# Substitutions in a minibinder against thiamine-monophosphate kinase

A phenylalanine projected from a helix of the target, a thiamine-monophosphate kinase protein from Pseudomonadota, with a leucine one turn away and several arginines nearby. A 70-residue minibinder was modelled against this surface.

Target sequence: MLLDGDNYKVTAFVPAAYSVKLADRAWEVRAAQRLRKQVFCDEQNLFVETDRDAIDAIAIPIVAMSWNAGMAEQVVGTVRIHAECDGLWRGSRLAVARGYRRMAGLGRELIRVAVGSAHARGCTRFIATVQMANVAFFELLHWQTLEPISVCGMPHALMEADLAYYPPCAPGECAVIAPRRAAA

Starting binder: NELEIIEKLASEDPEKAAELLKQYIDKNSDKSKEEITDEVLDVFEGQGDGPDEPIGILLKVFKEYLEEKQ

This is the structural model for those sequences.
């Protein structure tokens, strides 16, 4: 390549777009599980070997997908939702890959799709257990604290989303997110 | 952008970052609470698992100060 001139220099430019959708392929579910392990086991030490549990058998996984020109799709974020009883739904395992956490509002869109998807499925109350450092973020997204709770010795809050701010997602809805532009 | 400067300062000088954030809110008092919240979240974007501790502290300051201005 260097001998052929500069016209074939491979630039590091990769146009990126993101989508947030229900996981609909088996590899997306597996990639989401690997991402959860990286975040909850390796980075946060909330779990030792795996963060998988019995809820995974009944939960609906949601994924954030990164798209790069000429490269395979990547799962770069995830959350799961499940119904607990009539109208009560819970979200859990919200995770975004380290390199993608400040780029495109993926956490907010994962939350919106999670609550909106449950809402479309008959949810009347949506709750989550939120790490204490994240409570203000969720409050700004129209969640309220119900009570303090401890998970693995770490402080959390049980929180509930205000469904008035989370309309039901359209059937087959897929959020497409442009990456954050660098400051001009 | 002022918010990006404040965000980068969060871990190095959290008290100064909080002071600058309050000044930013005051300078933008003509924006709705929804508008300024969207701007702040676009820059102070937490992770899917939430913001790191310095950013979480700034978001708490932001929320409390915005409530005081009502």
């Amino acid at each position: 390549m260097l001998l052929d001139g500069d016209n074939y220099k491979v630039t590091a430019f990769v146009p990126a777009a993101y989508s947030v959708k229900l996981a609909d392929r088996a590899w997306e579910v597996r990639a989401a599980q690997r991402l959860r392990k990286q975040v909850f086991c390796d980075e946060q030490n909330l779990f030792v070997e795996t963060d998988r549990d019995a809820i995974d058998a009944i939960a609906i996984p949601i994924v954030a997908m990164s798209w790069n020109a000429g490269m395979a799709e990547q799962v770069v974020g995830t959350v799961r939702i499940h119904a607990e009883c009539d109208g009560l739904w819970r979200g859990s395992r919200l995770a975004v890959a380290r390199g993608y956490r400040r780029m495109a509002g993926l956490g907010r869109e994962l939350i919106r799709v999670a609550v909106g998807s449950a809402h479309a499925r008959g949810c009347t109350r949506f709750i989550a257990t939120v790490q204490m450092a994240n409570v203000a973020f969720f409050e700004l997204l129209h969640w309220q604290t119900l009570e303090p709770i401890s998970v693995c010795g770490m402080p959390h809050a049980l929180m509930e989303a205000d469904l008035a701010y989370y309309p039901p997602c359209a059937p087959g809805e897929c959020a497409v997110i442009a990456p954050r532009r660098a400051a001009a | 952008n002022e918010l990006e400067i404040i965000e980068k300062l969060a871990s190095e000088d959290p008290e100064k970052a909080a002071e600058l954030l309050k000044q930013y809110i005051d300078k933008n008092s003509d924006k709705s609470k929804e508008e300024i919240t969207d701007e702040v979240l676009d820059v102070f974007e937490g992770q899917g698992d939430g913001p790191d501790e310095p950013i979480g502290i700034l978001l708490k300051v932001f929320k409390e100060y915005l409530e005081e201005k009502q």

All structures and binding changes described here came from computation, and none was measured. Each mutant was made from, and compared with, the best design so far, called the reference. Substitutions always refer to the binder.

## Leu59Ile

The Leu59Ile mutant showed a loss of predicted affinity. Leu59, in the binder's fourth helix, had packed against the target's Phe137 and Leu140. Isoleucine kept Phe137 but traded Leu140 for Ala136. The two side chains are equally large, so branching nearer the backbone probably fitted this hydrophobic patch less well.

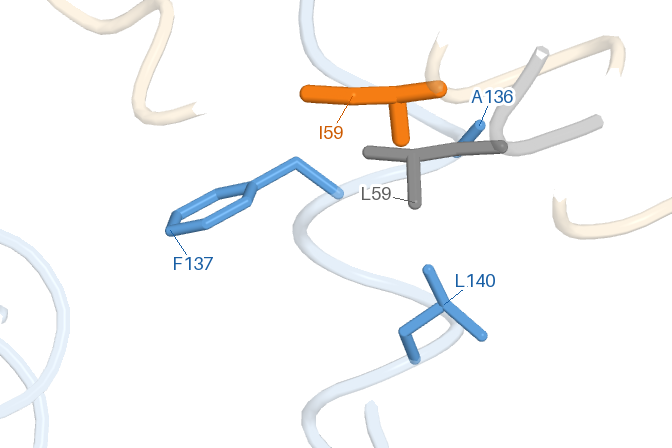
Leu59Ile beside the target's Ala136, Phe137 and Leu140, with the old side chain gray, the new one orange and target residues blue. These views use one predicted model apiece and draw its polar contacts as dashes; a bond that most other predictions lack is treated as absent in the text.

## Glu4Gln + Gln47Tyr + Leu59Ser + Phe62Tyr

Grafting these substitutions onto the reference greatly loosened its modelled grip. In the loop between the third and fourth helices, Tyr47 left the target's Arg101 for Leu94, Asn134 and Phe137. Tyr62 kept the contact with target Leu140, and position 4 still had no steady partner. Small, polar Ser59 only grazed the hydrophobic patch, making it a likely but unproven cause.

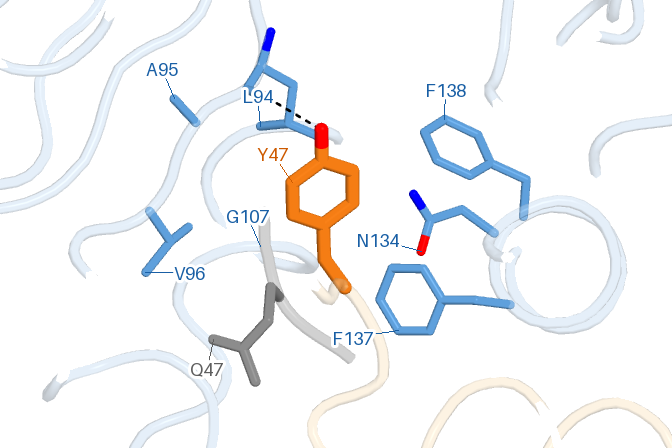
Gln47Tyr among the target's Leu94, Asn134 and Phe137.

## Leu59Ala

With Leu59Ala, the binder was predicted to bind far less strongly. No reliable bound arrangement emerged. A methyl group presumably could not span the target's Phe137 and Leu140 as leucine had, suggesting that this position needed bulk as well as shape.

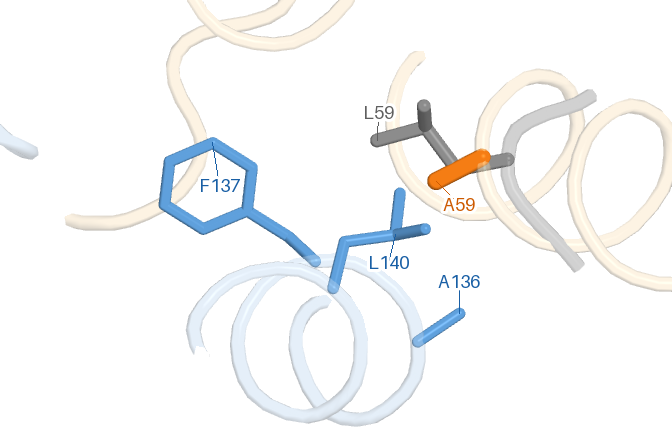
Leu59Ala with the target's Ala136, Phe137 and Leu140.

## Gly46Asn + Pro54Ala

This mutant gained predicted affinity and became the reference. Asn46, in the loop, only brushed the target's Arg102 and Asn134, and position 54 in the fourth helix had no steady contact before or after. Nearby, the binder's Asp42 gained a salt bridge to target Arg180, and its Glu45 a hydrogen bond to the backbone of target Gly107. The benefit may have been indirect, since both substitutions alter the shapes a backbone can adopt.

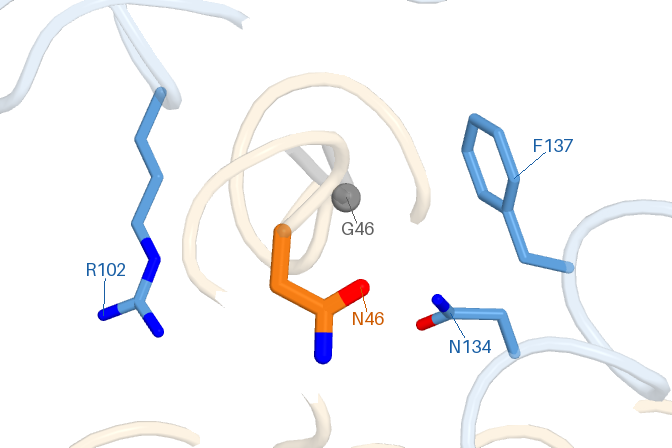
Gly46Asn near the target's Arg102, Asn134 and Phe137.

## Gly48Leu + Leu59Arg

Introducing this pair sharply weakened the computed hold on the target. The complex could no longer be modelled with confidence. Gly48 had made a backbone hydrogen bond to target Arg101, and leucine may have crowded the loop. Arg59 meanwhile put a charge at the position that had covered the hydrophobic patch. Either could have been responsible.

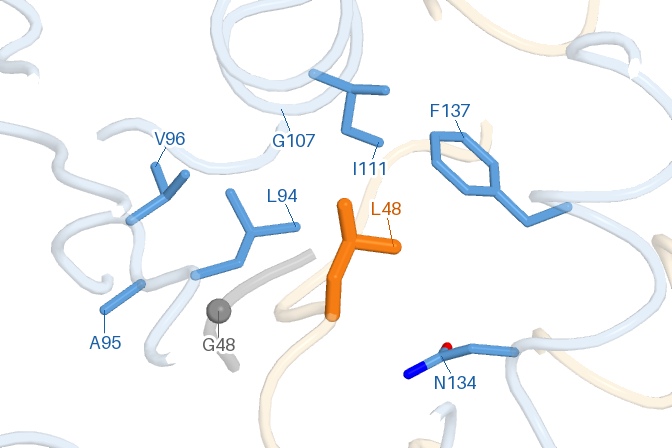
Gly48Leu near the target's Leu94, Ala95 and Val96.

## Gln47His + Gly48Asn + Gly56Ser

A binder carrying these substitutions was expected to bind less strongly. Yet His47 packed on the target's Phe137, Ser56 in the fourth helix met Ala133, and Asn48 hydrogen-bonded to the backbone of Leu94 and Val96. The binder's Pro51 did lose its packing on target Gln131, but the contacts did not clearly explain the decline.

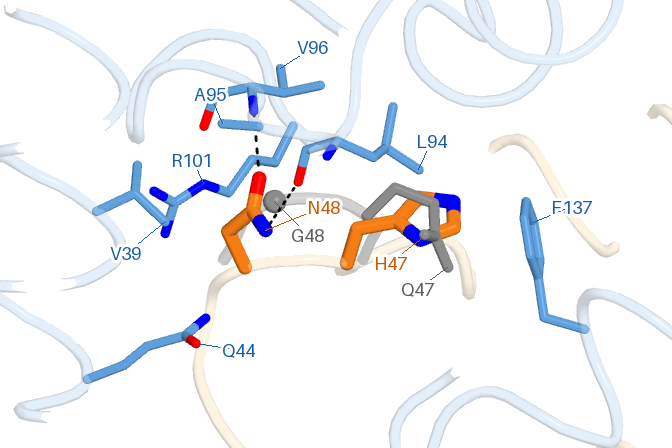
Gly48Asn and Gln47His with the target's Leu94, Val96, Arg101 and Phe137.

## Glu7Trp + Asp42Glu + Glu45Thr

Predicted affinity fell in this mutant. Trp7, in the first helix, lay against the target's Arg102 but could not replace glutamate's salt bridge. Glu42, in the third helix, lost the bridges to target Arg108 and Arg180, despite keeping its charge. Thr45, in the loop, gave up a bridge to Arg108 and hydrogen bonds to the target's backbone. Poorer charge pairing with the arginines was a plausible cause.

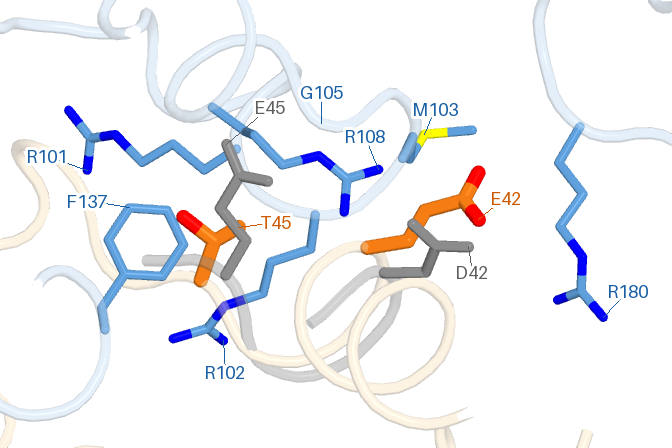
Glu45Thr and Asp42Glu beside the target's Arg102, Arg108 and Arg180.

## Asp49Gly

Placing Asp49Gly in the reference improved its modelled grip, and the substitution was kept. In the loop, Asp49 had formed salt bridges with the target's Arg98 and Arg101, but also lay close to the like-charged Glu43. Glycine made a backbone hydrogen bond to target Gln44, while the binder's Gly48 switched from Arg101 to a backbone pairing with target Val96. Relief of repulsion and a more pliable loop apparently outweighed the lost bridges.

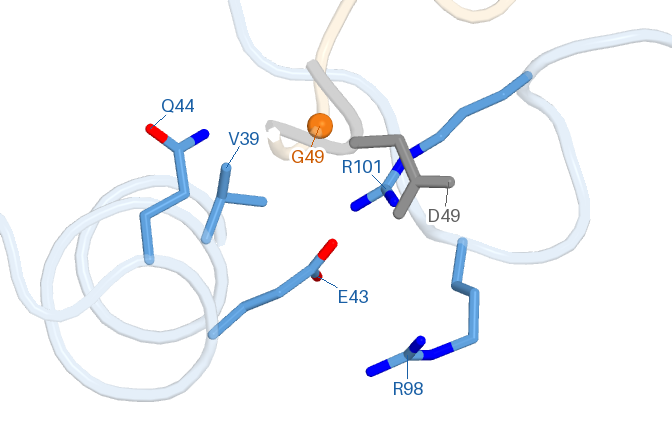
Asp49Gly with the target's Glu43, Gln44, Arg98 and Arg101.

## Gln47Pro

With Gln47Pro, the binder was predicted to bind about as strongly as before. Proline gave up a hydrogen bond to the target's Asn134, kept the packing on Phe137 and added Leu94. The polar contact and its nonpolar replacement seemed roughly equal in value, and the reference was unchanged.

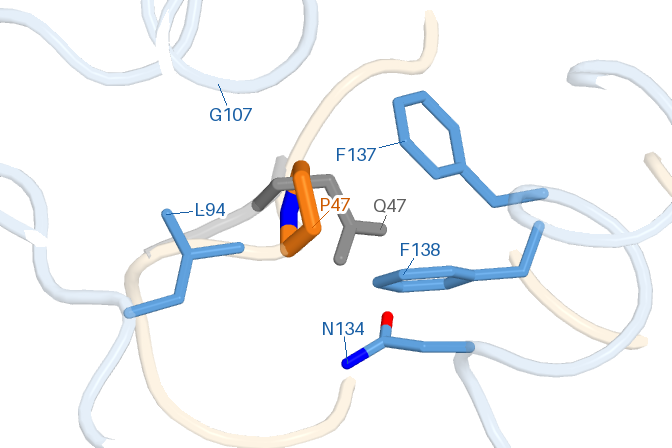
Gln47Pro between the target's Leu94, Asn134 and Phe137.

## Leu41Lys + Glu45Asp

This mutant suffered a large loss of predicted affinity. Lys41, in the third helix, kept leucine's contacts with the target's Arg108, Phe137 and Leu140, but brought a positive charge beside an arginine and hydrophobic groups. The shorter Asp45 lost the salt bridge to Arg108 and the hydrogen bond to the backbone of target Gly107. Both looked unfavorable, though their effects were not separated.

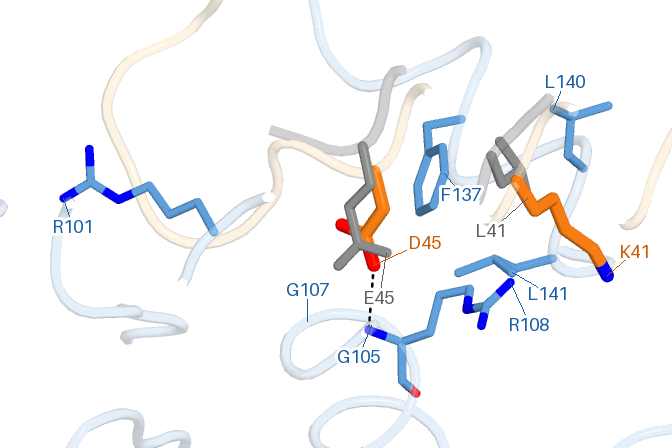
Glu45Asp and Leu41Lys near the target's Gly107, Arg108, Phe137 and Leu140.

## Asp42Gln + Asn46Gln + Asp52Leu + Phe62Val

Transferring this set to the reference severely loosened its computed grip. No dependable binding mode was found. Gln42 removed a charge that had paired with the target's Arg108, and Val62 shrank a side chain that had rested on Leu140. Loop positions 46 and 52 had made only glancing contacts, so the other two substitutions were the more obvious suspects.

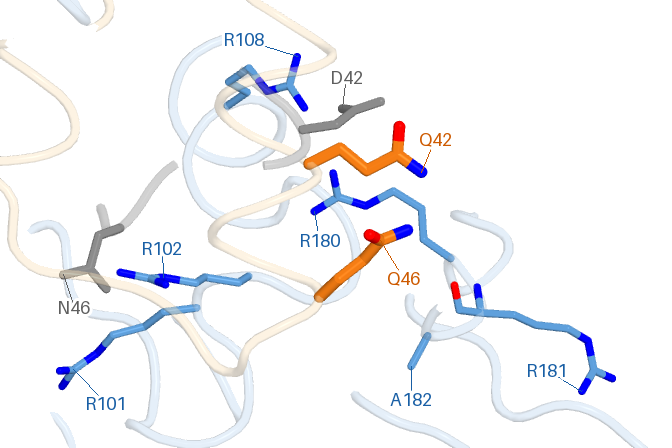
Asp42Gln and Asn46Gln, laid onto the earlier design's pose, near the target's Arg101, Arg108 and Arg180.

## Leu41Trp + Gln47Thr + Gly48Phe + Lys63Tyr

So altered, the binder was expected to bind much more weakly. Its placement on the target again became uncertain. Large rings replaced Leu41, which had packed on the target's Phe137, and Gly48, which had paired with the backbone of Val96, so crowding was plausible. The mutant also replaced Gln47, the partner of target Asn134, and removed the charge with which Lys63, in the fourth helix, had bridged to target Glu139.

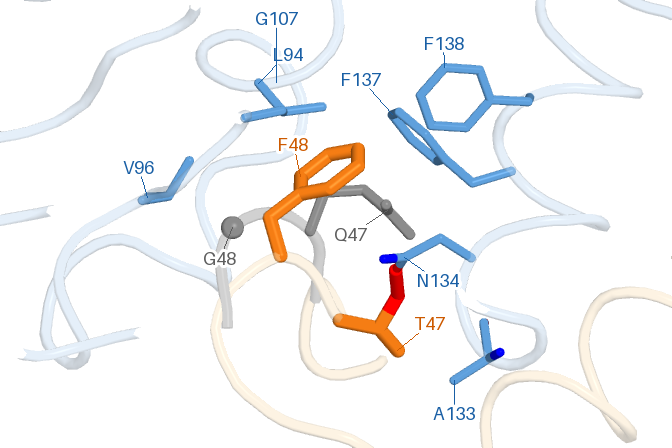
Gly48Phe and Gln47Thr near the target's Val96, Asn134 and Phe137.

## Asp30His + Gln47Pro + Gly50Glu

This combination raised predicted affinity and became the reference. Pro47 again packed on the target's Leu94 and Phe137, while position 30, in an earlier loop, had no steady contact. Glu50 packed on target Gln44, which glycine had only skimmed. Because Gln47Pro alone had been neutral, Glu50 was an attractive explanation, although His30 or a joint effect could not be excluded.

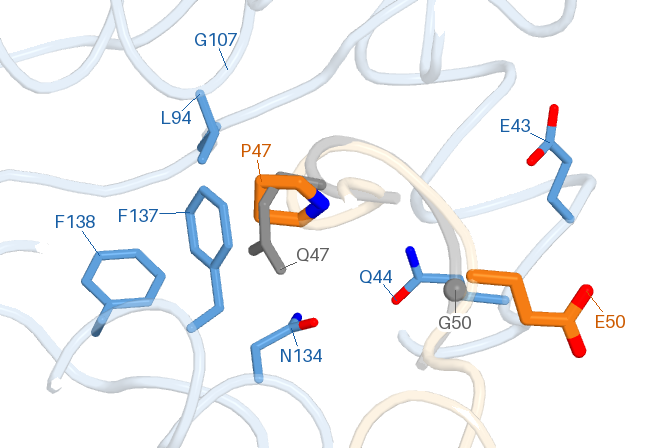
Gln47Pro and Gly50Glu with the target's Glu43, Gln44, Leu94 and Phe137.

## Asn46Glu

Adding Asn46Glu left the modelled grip essentially unchanged. Asparagine had packed on the target's Arg101. Glutamate paired with that residue's backbone, hydrogen-bonded to the backbone of Leu106 and Gly107, and formed a salt bridge to Arg108. The cost of stripping water from a carboxylate may have offset these contacts. Asn46 was retained.

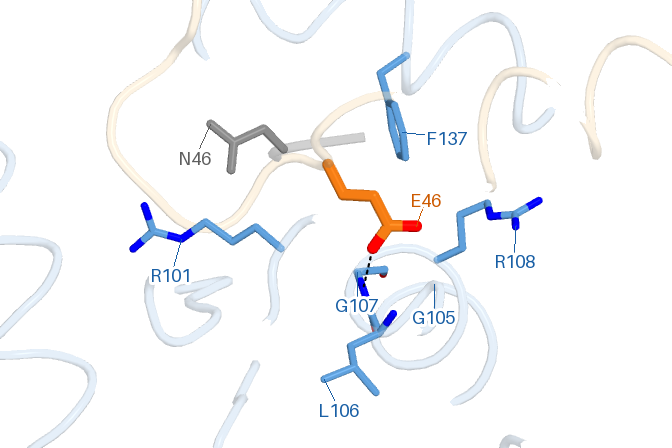
Asn46Glu beside the target's Arg101, Leu106, Gly107 and Arg108.

## Ile25Val + Ser29Ala + Glu34Asp + Phe62Leu

With these substitutions, the binder was predicted to bind more strongly, and all were carried forward. Asp34, in the third helix, formed a hydrogen bond to the target's His142, where glutamate had had no steady partner. Leu62 preserved the packing on target Leu140, suggesting that a ring was unnecessary. Positions 25 and 29 made no steady contact, while the binder's Asp38 gained a backbone hydrogen bond with target Arg108. No single substitution could be credited.

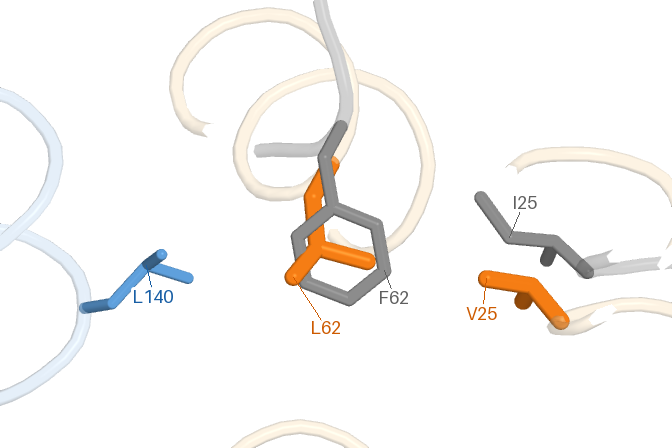
Phe62Leu and Ile25Val, with the target's Leu140.

## Gly49Tyr + Leu59Ile + Leu66Val

Predicted affinity dropped steeply in this mutant. Tyr49 packed on the target's Val96 and Arg101 but lost the backbone hydrogen bond to Gln44. Ile59 again traded target Leu140 for Ala136, and Val66, in the fourth helix, lost a faint contact with Leu140. Leu59Ile had been harmful alone, and the other substitutions may have deepened the loss.

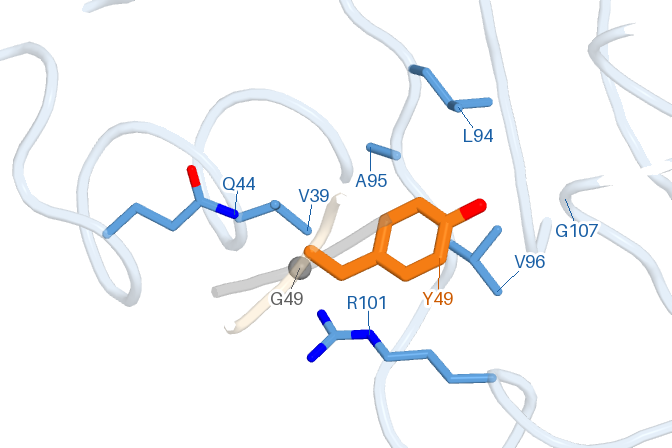
Gly49Tyr among the target's Gln44, Val96 and Arg101.

## Glu7Met + Glu50Asp + Glu53Tyr

Building these substitutions into the reference loosened its computed grip. Met7 kept the packing on the target's Arg102 but not the salt bridge. Glu50 had packed on target Glu43 and Gln44 and made a backbone hydrogen bond to Glu43. The shorter Asp50 lost these contacts and held its charge near Glu43. New packing between Tyr53, in the fourth helix, and target Ala133 apparently did not compensate.

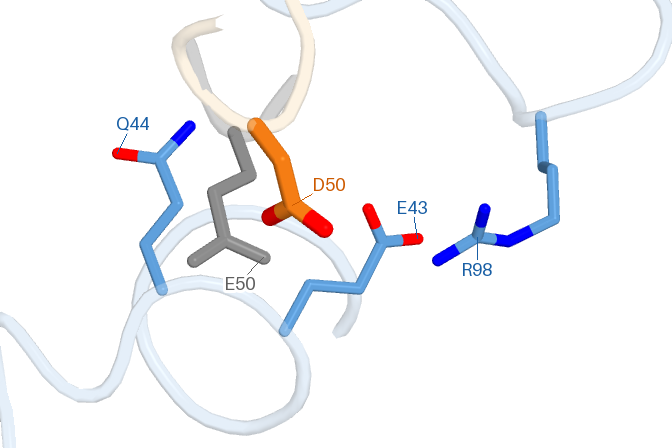
Glu50Asp near the target's Glu43, Gln44 and Arg98.

## Val43Ile + Asn46Ser

A binder with this pair was expected to bind about as well as the reference. Position 43, in the third helix, just grazed the target's Arg102 with either side chain. In this reference, Asn46 had hydrogen-bonded to the backbone of target Gly107 and Arg108. Serine bonded to the backbone of Arg101 instead, and kept the main-chain pairing with it and the packing on Phe137. Position 46 thus seemed tolerant of different polar residues, and the reference stood.

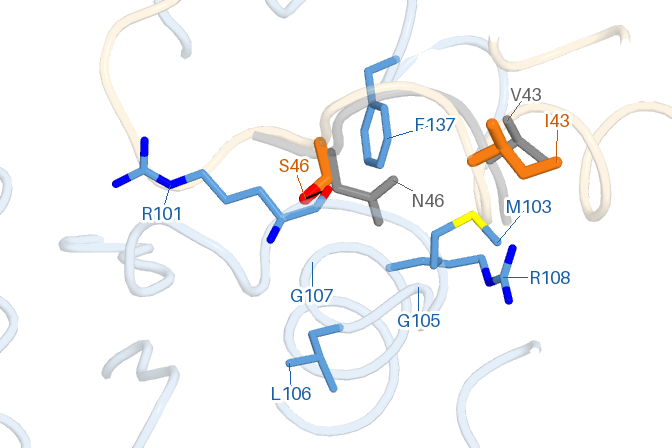
Asn46Ser and Val43Ile with the target's Arg101, Gly107, Arg108 and Phe137.

## The final design and the target's preferences

The best design carried Ile25Val + Ser29Ala + Asp30His + Glu34Asp + Gly46Asn + Gln47Pro + Asp49Gly + Gly50Glu + Pro54Ala + Phe62Leu. Its predicted binding was far stronger than that of the starting binder, and its interface was modelled with confidence.

Final binder: NELEIIEKLASEDPEKAAELLKQYVDKNAHKSKDEITDEVLDVFENPGGEPDEAIGILLKVLKEYLEEKQ

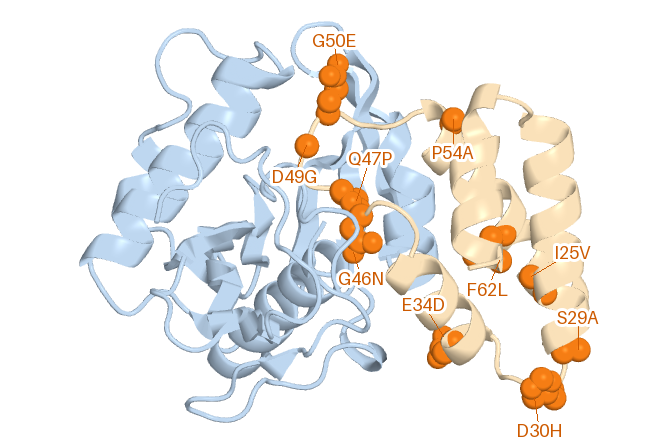
The final complex, with the target pale blue, the binder pale orange and side chains that differ from the start shown as orange spheres.

The predictions favored a hydrophobic cover for the target's Phe137 and Leu140, supplied by leucines at binder positions 41, 59 and 62. The evidence was clearest at 59, where isoleucine and alanine each lowered predicted affinity on their own.

Around this core, they favored acidic binder residues facing the target's arginines: Glu7 against Arg102, and Asp38 and Asp42 against Arg108. The binder's Asp34 reached target His142, and its Glu45 lay against Arg101 and Arg102. Mutants that replaced Glu7, Asp42 or Glu45 all fared worse, though always with other substitutions present.

In the binder's loop, the predictions favored a polar residue at 46, proline or glutamine at 47, glycines at 48 and 49 for backbone bonds to the target's Val96 and Gln44, and glutamate at 50. They disfavored aspartate close to the target's Glu43 and, on the evidence of combined substitutions, bulky side chains at the loop glycines and positive charge on the hydrophobic patch.